The target is an acyltransferase from Pseudoalteromonas.

Target sequence: MDSTSGAPFPNDVVKLTSAKRPNFDTGKIVIGNNACLQGTCIVAYESVCIGNNALFGSNVVIMDCDGHTLQHRFNEDEVARLSVRPVVIGDDVWVGYGAIILKGVTIGDNAVIGAGSVVHCDVPSGGVVAGNPAKLIKRHS

Starting minibinder sequence: SPARVVLEAIPEVELRLPDGRIERFTLDVNPKGMTLQEFADEIRRQTRKRLRKRGYDPSKVEAIVILEGGVEIKLDL

Predicted structure:
């Protein structure tokens, strides 16, 4: 029963954006079975994959690209210079409210991402991380 | 221009049947005004009904919803 009308959080909108760049395949978003997503924003320039039984709090953001370069933003060639690195999230992952998962991150099965965390490094299976930058607190089985 | 999930798109369902065959069909489900979970639940409901009419046990069929723009959602039937 994870209805947007019954959710305790104000933002229940899920927005999935598969970006198309000249000379690149359209970005892919693959979501496994039984996902519970609320107020989640996913942007894929290449690939964001989420396994089965994902449980996300509201206001989660996942992106496989920063959307701009560090230098020479708005030059005609900026899109071709973007750094894009796929995001992979395993099965049974719990992502806390307001977490941000950045490009190139792999999150192992059964991991827990603390609320408000900014994740830009891999999280091992069963890992519990929190903070900005997110740090491993413990592992569970 | 970037491709986006457009909840007004007609969903395509891909099935892997127990005998290994792959079937695809569209469903008359308008996702406008639905949450992602409501949309998935309605697709699951219609797909299960269709399979049972054909004599399949839905729990033995793998299903994926395919939307334009490179979005796939796996369904547990």
């Amino acid at each position: 029963m994870d209805s947007t009308s019954g959710a305790p959080f104000p933002n229940d909108v899920v927005k999935l954006t598969s970006a198309k760049r000249p000379n690149f395949d359209t970005g892919k978003i693959v979501i496994g079975n039984n996902a519970c997503l609320q107020g989640t924003c996913i942007v894929a320039y290449e690939s964001v994959c989420i396994g089965n039984n994902a449980l996300f709090g509201s206001n989660v953001v996942i992106m496989d690209c920063d959307g701009h370069t560090l230098q020479h933003r708005f030059n005609e060639d900026e899109v071709a210079r973007l750094s894009v690195r796929p995001v992979v999230i395993g099965d049974d992952v719990w992502v806390g409210y307001g977490a941000i998962i950045l490009k190139g991150v792999t999150i192992g099965d059964n991991a827990v991402i603390g609320a408000g965390s900014v994740v830009h490094c891999d999280v091992p299976s069963g890992g519990v991380v929190a903070g900005n930058p997110a740090k491993l607190i413990k592992r569970h089985s | 221009s970037p491709a986006r999930v457009v909840l007004e798109a007609i969903p395509e369902v891909e099935l892997r049947l127990p005998d290994g065959r792959i079937e695809r069909f569209t469903l008359d489900v308008n996702p406008k005004g639905m949450t992602l979970q409501e949309f998935a639940d309605e697709i699951r409901r219609q797909t299960r009904k269709r399979l049972r009419k054909r004599g399949y046990d839905p729990s033995k069929v793998e299903a994926i919803v395919i939307l334009e723009g490179g979005v796939e959602i796996k369904l547990d039937l």

All structures and binding outcomes here come from computed models of the complex, not from measurements.

## Design 1: P2W+G69S

The binder loop substitutions P2W+G69S are predicted to be neutral. One replaces a rigid proline with a large aromatic residue, and the other gives a glycine position a small polar side chain. Neither this design nor the starting binder can be placed reliably on the target, and the starting sequence remains the baseline.

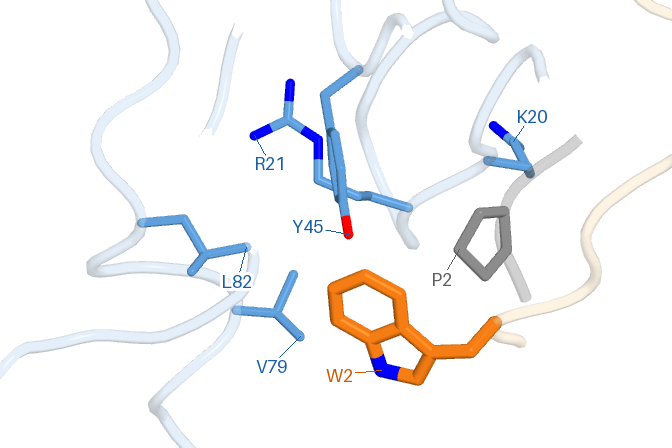
P2W near target Lys20, Arg21 and Tyr45, with the old binder laid onto the new pose, the old side chain gray, the new one orange and target residues blue. In every panel, a dashed line is a polar contact in that particular model; the description keeps to bonds found in a majority of the models.

## Design 2: Q37V

With Q37V, in the binder's first helix, predicted affinity is essentially unchanged. Trading a polar amide for a small hydrophobic group leaves the binding mode uncertain, and the substitution is not kept.

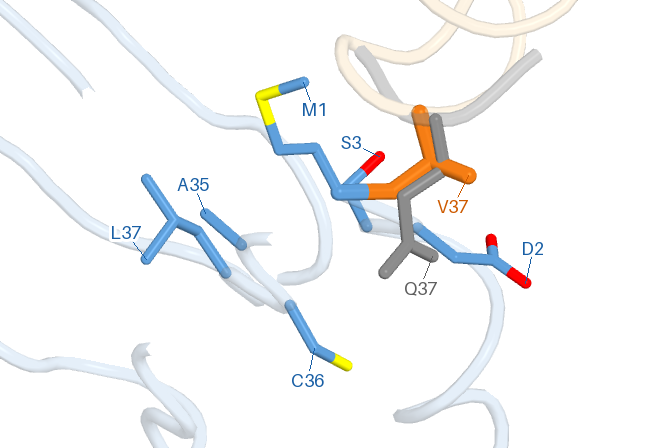
Q37V with target Met1, Asp2, Ser3, Ala35, Cys36 and Leu37.

## Design 3: G70V+L75Q

G70V+L75Q, both in the binder's fourth strand, underperforms in silico. Position 70 gains a branched side chain while position 75 becomes polar. With no dependable placement before or after, contacts cannot explain the decline, and the baseline stands.

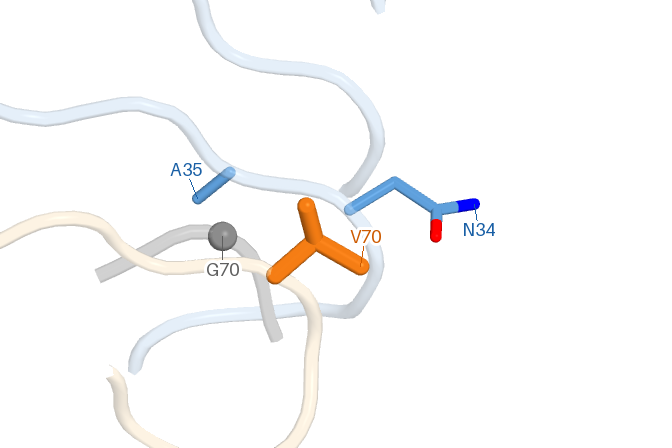
G70V near target Asn34 and Ala35, with the old binder superimposed on the new pose.

## Design 4: V71I+D76H

V71I+D76H is predicted to boost binding. The binder now takes a well-defined position, with its fourth strand paired against the target strand that carries Ile29 and Ile31. Binder Ile71, one carbon larger than valine, rests against the hydrophobic side chains of target Leu16 and Ile29. In the loop after the strand, binder His76 lies against target Asn33 and hydrogen-bonds to it through both backbone and side chain.

Fuller hydrophobic packing and a better partner for Asn33 may both help, but this design does not separate them. Both substitutions enter the baseline.

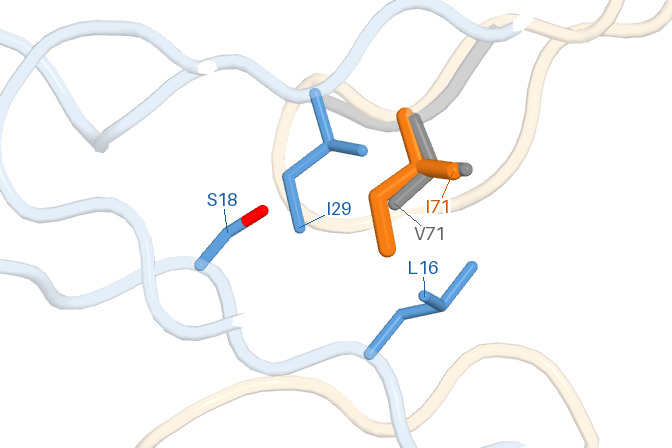
V71I with target Leu16, Ser18 and Ile29.

## Design 5: P2H+H76T

With P2H+H76T, predicted affinity falls. Binder His2 grazes target Asp12 and Gln38, where proline has no steady contact. Binder Thr76 keeps the hydrogen bonds to target Asn33 but lacks the packing of histidine. Elsewhere, binder Lys74 loses its backbone hydrogen bond to Asn33, and binder Glu72 gains contact with target Val30. These mixed changes do not identify a cause, and neither substitution is kept.

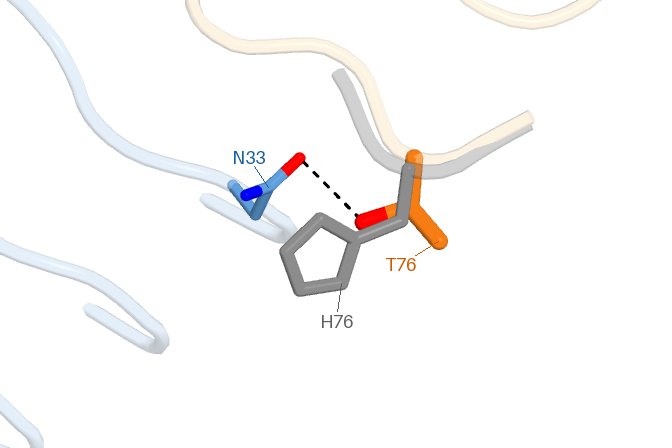
H76T beside target Asn33.

## Design 6: I71V+L75M

The predicted effect of I71V+L75M is strongly negative, and the binder no longer docks in a defined way. Returning to valine shortens the side chain that reaches target Leu16 and Ile29, whereas binder Leu75 only brushes target Asn33 in the baseline. That makes position 71 the likelier cause, although the methionine may contribute. The baseline is unchanged.

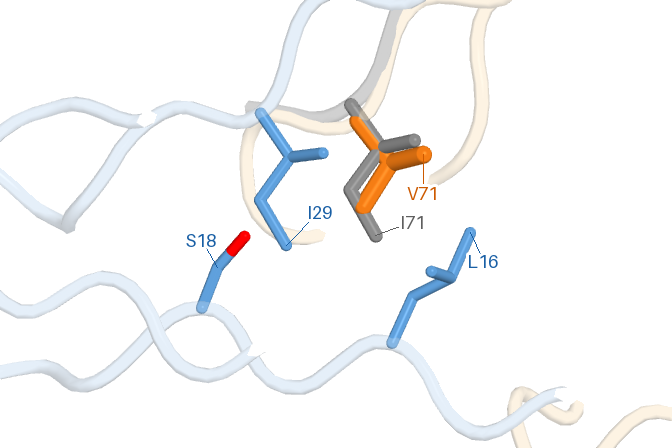
I71V with target Leu16, Ser18 and Ile29.

## Design 7: I73Y+L75A

I73Y+L75A is predicted to be highly deleterious. In the baseline, binder Ile73 and Leu75 make only glancing contact with target Ile31 and Asn33, respectively, yet replacing them leaves no reliable binding mode. These aliphatic residues may support the fourth strand within the binder's own fold, which a bulky tyrosine or a short alanine could disturb. The pair is dropped.

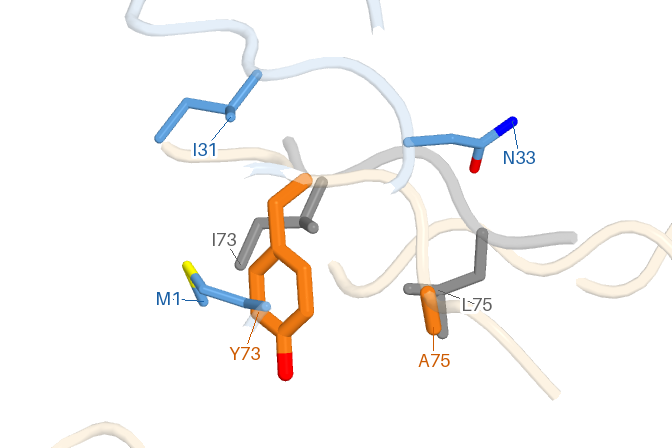
I73Y+L75A with target Met1, Ile31 and Asn33.

## Design 8: I73K

With I73K alone, predicted affinity falls sharply. The light contact with target Ile31 gives way to an uncertain placement of the whole binder, so position 73 matters in its own right. A need for a compact hydrophobic side chain would fit the results for both the charged lysine and the larger tyrosine. The baseline keeps Ile73.

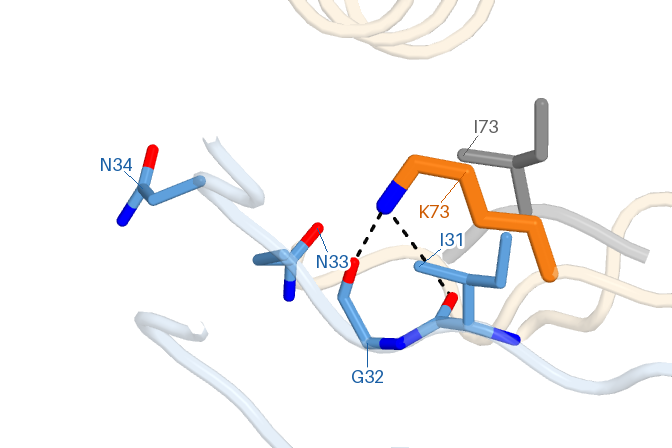
I73K with target Ile31, Gly32, Asn33 and Asn34.

## Design 9: E72D+K74A

E72D+K74A is predicted to diminish binding greatly. Both positions are central to the strand pairing. Binder Glu72 lies against target Lys28 and forms a salt bridge with it, while its backbone hydrogen-bonds to those of target Ile29 and Ile31. Binder Lys74 covers target Val30 and Gly32 and continues the backbone pairing to Ile31 and Asn33.

The variant has no trustworthy pose and is set aside. Aspartate keeps the charge but has less reach and suits strands poorly, and alanine removes most of the lysine's packing surface. Either could account for the loss.

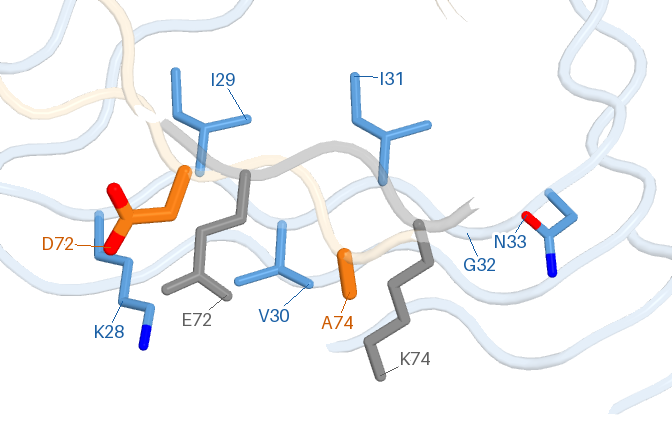
E72D+K74A along target Lys28 through Asn33.

## Design 10: L36I+H76V

L36I+H76V underperforms the baseline in silico, and its docking becomes uncertain. Binder Leu36, in the first helix, normally meets target Leu37, and isoleucine offers the same volume in a different shape. Valine at position 76 cannot make histidine's side-chain hydrogen bond to target Asn33. Both are plausible costs, and neither substitution is carried forward.

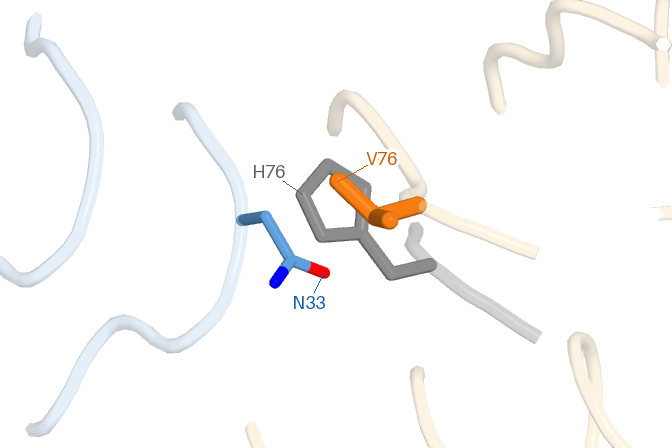
H76V beside target Asn33.

## Design 11: L36V

L36V has a strongly negative predicted effect. It shortens the side chain that contacts target Leu37, and the complex loses its defined arrangement. Valine and isoleucine both branch at the beta carbon and favor helices less than leucine does, so leucine's reach or helical preference may explain both results at this position. Binder Leu36 stays.

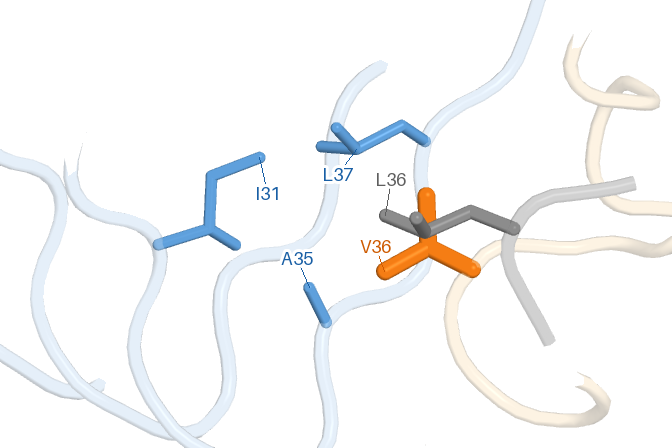
L36V with target Ile31, Ala35 and Leu37.

## Design 12: V5L

With V5L, in the binder's N-terminal loop, predicted affinity rises sharply. Valine only skims target Leu16, whereas the longer leucine settles against target Val14. Binder Leu36 also gains contact with target Ala35. The extra reach appears to give this loop a proper hydrophobic anchor and may help seat the helix as well. V5L joins the baseline.

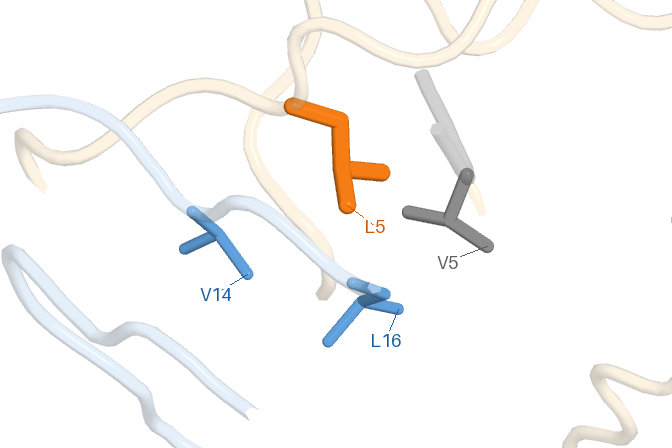
V5L with target Val14 and Leu16, the old binder overlaid on the new pose.

## Design 13: I71L

I71L is predicted to diminish binding severely. Leucine matches isoleucine in size and is similarly hydrophobic, yet the pose that brings position 71 against target Leu16 and Ile29 is no longer reliable. Shape seems to matter: isoleucine combines the strand-favoring beta branch that leucine lacks with the length that valine lacks. The baseline retains Ile71.

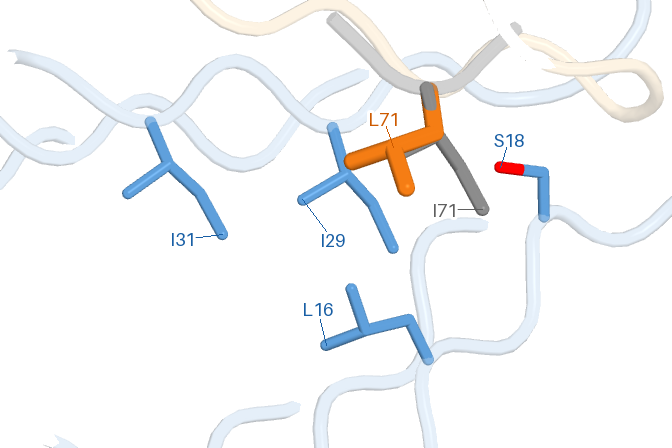
I71L with target Leu16, Ser18, Ile29 and Ile31.

## Design 14: I71P

I71P underperforms by a wide margin in silico, with no settled binding mode. Proline is unlikely to reproduce isoleucine's fit against target Leu16 and Ile29. It also lacks a backbone NH and restricts backbone geometry, which probably distorts the pairing strand. It is not adopted.

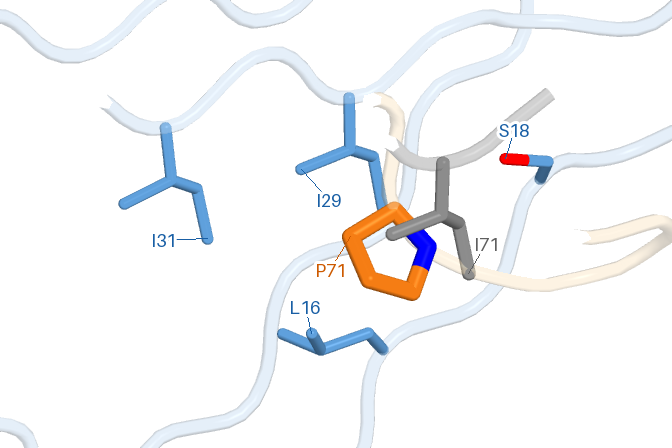
I71P with target Leu16, Ser18, Ile29 and Ile31.

## Design 15: K74P+H76N

With K74P+H76N, predicted affinity falls steeply, although the binder keeps a defined pose. Binder Pro74 still contacts target Val30 and makes a backbone hydrogen bond to Asn33, but the backbone-to-backbone pairing with target Ile31 and Asn33 is gone, as is the contact with Gly32. Binder Asn76 only grazes Asn33, without histidine's hydrogen bonds. Binder Leu36 also shifts from target Ala35 to Ile31.

This end of the strand pairing appears to come undone, as proline's missing NH would suggest, though the two substitutions are not separated. The baseline stands.

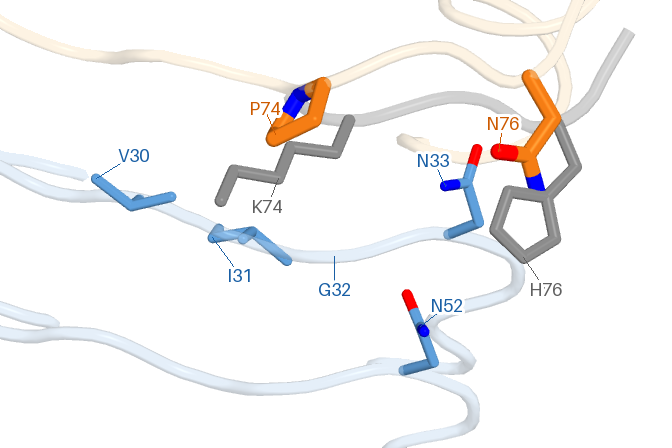
K74P+H76N with target Val30 through Asn33, and Asn52.

## Design 16: R4E+L75F

R4E+L75F is predicted to be strongly deleterious, and the binder cannot be placed with confidence. In the baseline, binder Arg4 pairs its backbone with target Asp12 and Val14, so a glutamate in this loop might be repelled by Asp12. Phenylalanine adds bulk at position 75, which has little contact with target Asn33, and could crowd the binder's fold. The cause remains open, and both are discarded.

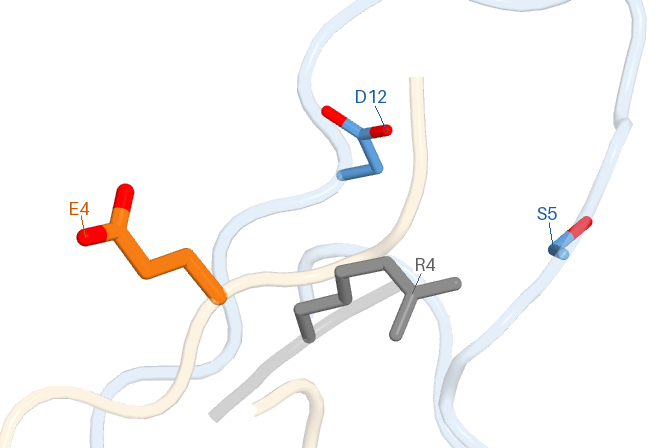
R4E with target Ser5 and Asp12.

## Design 17: P2S+G70S

The predicted effect of P2S+G70S is positive. Binder Ser70 keeps glycine's backbone pairing with target Ile29 and adds a side-chain hydrogen bond to target Ser18, which loses its bond to the backbone of binder Gly69. Binder Glu72 also gains contact with target Val30. At position 2, proline's faint contact with target Gln38 becomes equally faint serine contacts with Ala7, Asp12 and Gln38.

The hydroxyl at position 70 offers the clearer explanation, but it is not tested alone. Both serines enter the baseline.

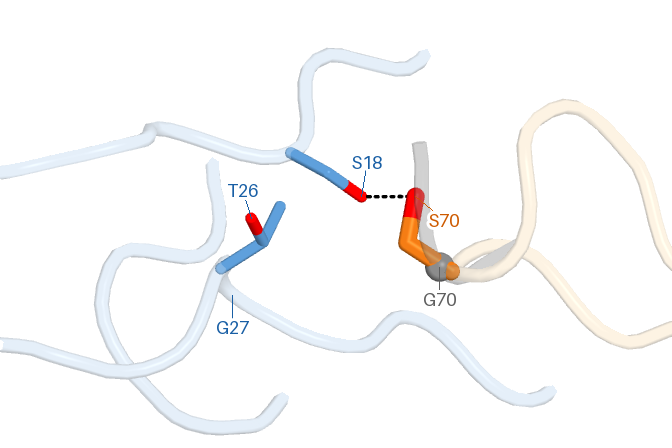
G70S with target Ser18, Thr26 and Gly27.

## Design 18: K74Y+L75N

K74Y+L75N is predicted to diminish binding substantially, and the pose becomes unreliable. A rigid tyrosine ring may fit over target Val30 and Gly32 less well than the flexible lysine. Asparagine, near target Asn33, replaces a hydrophobic residue with a polar one that is less suited to a strand. Their contributions cannot be told apart, and the baseline is retained.

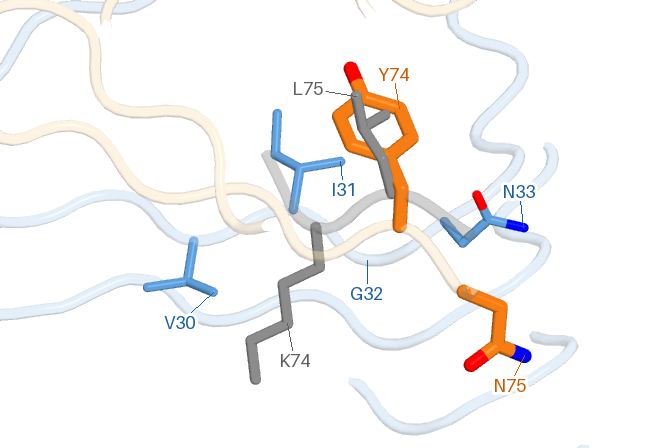
K74Y+L75N with target Val30 through Asn33, the variant laid onto the earlier design's pose.

## Design 19: S2A+H76Q

S2A+H76Q is predicted to be neutral. Binder Ala2 still brushes target Ala7 and Asp12, though no longer Gln38. Binder Gln76 preserves the hydrogen bonds to target Asn33 without histidine's packing, and binder Lys74 loses its contact with target Val30 and its backbone bond to Asn33. Similar losses around Asn33 accompany a decline in design 5, so those contacts alone do not explain the outcomes. The baseline is unchanged.

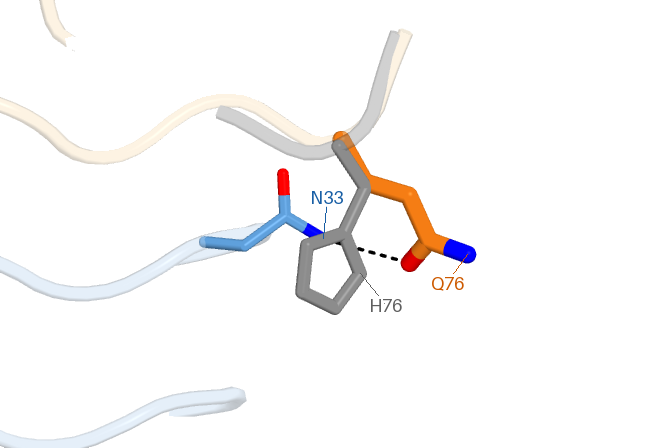
H76Q beside target Asn33.

## The best design and what the target favors

Design 17 ranks best overall, with predicted binding far above that of the starting sequence and a confidently modelled interface. It carries P2S+V5L+G70S+V71I+D76H.

Final sequence: SSARLVLEAIPEVELRLPDGRIERFTLDVNPKGMTLQEFADEIRRQTRKRLRKRGYDPSKVEAIVILEGSIEIKLHL

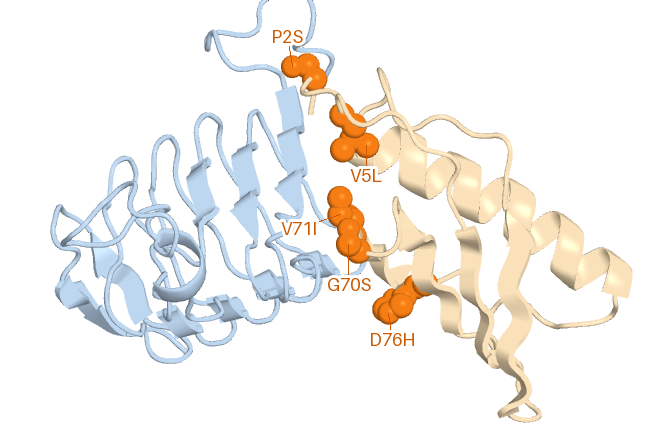
The whole final complex, with the target pale blue, the binder pale orange and the side chains that differ from the start as orange spheres.

The predictions favor a binder whose fourth strand pairs with target Ile29, Ile31 and Asn33 through the backbones of positions 70, 72 and 74. Along this strand they prefer isoleucine at 71, against target Leu16 and Ile29, and a compact hydrophobic residue at 73, despite its slight target contact. Evidence from paired substitutions also supports a small hydroxyl-bearing residue at 70 for target Ser18, glutamate at 72 for target Lys28, and lysine at 74 across target Val30 and Gly32. Position 76 does best with a side chain that hydrogen-bonds to target Asn33, with histidine retained and glutamine apparently tolerated.

Outside the strand, the models favor leucine at binder position 5, against target Val14, and at 36, against target Ala35 and Leu37. Binder Arg4 and Val6 add backbone pairing with target Val14, and binder Arg44 supplies another hydrogen bond to target Asn33. Position 2 makes only marginal contact and appears to accept serine or alanine.

The predictions argue against proline in the pairing strand, lysine at 73 and beta-branched residues at 36, and even leucine is a poor replacement at 71. Binder Arg4 and Leu75 are safest left in place: every design that alters either loses predicted affinity, although always alongside another substitution.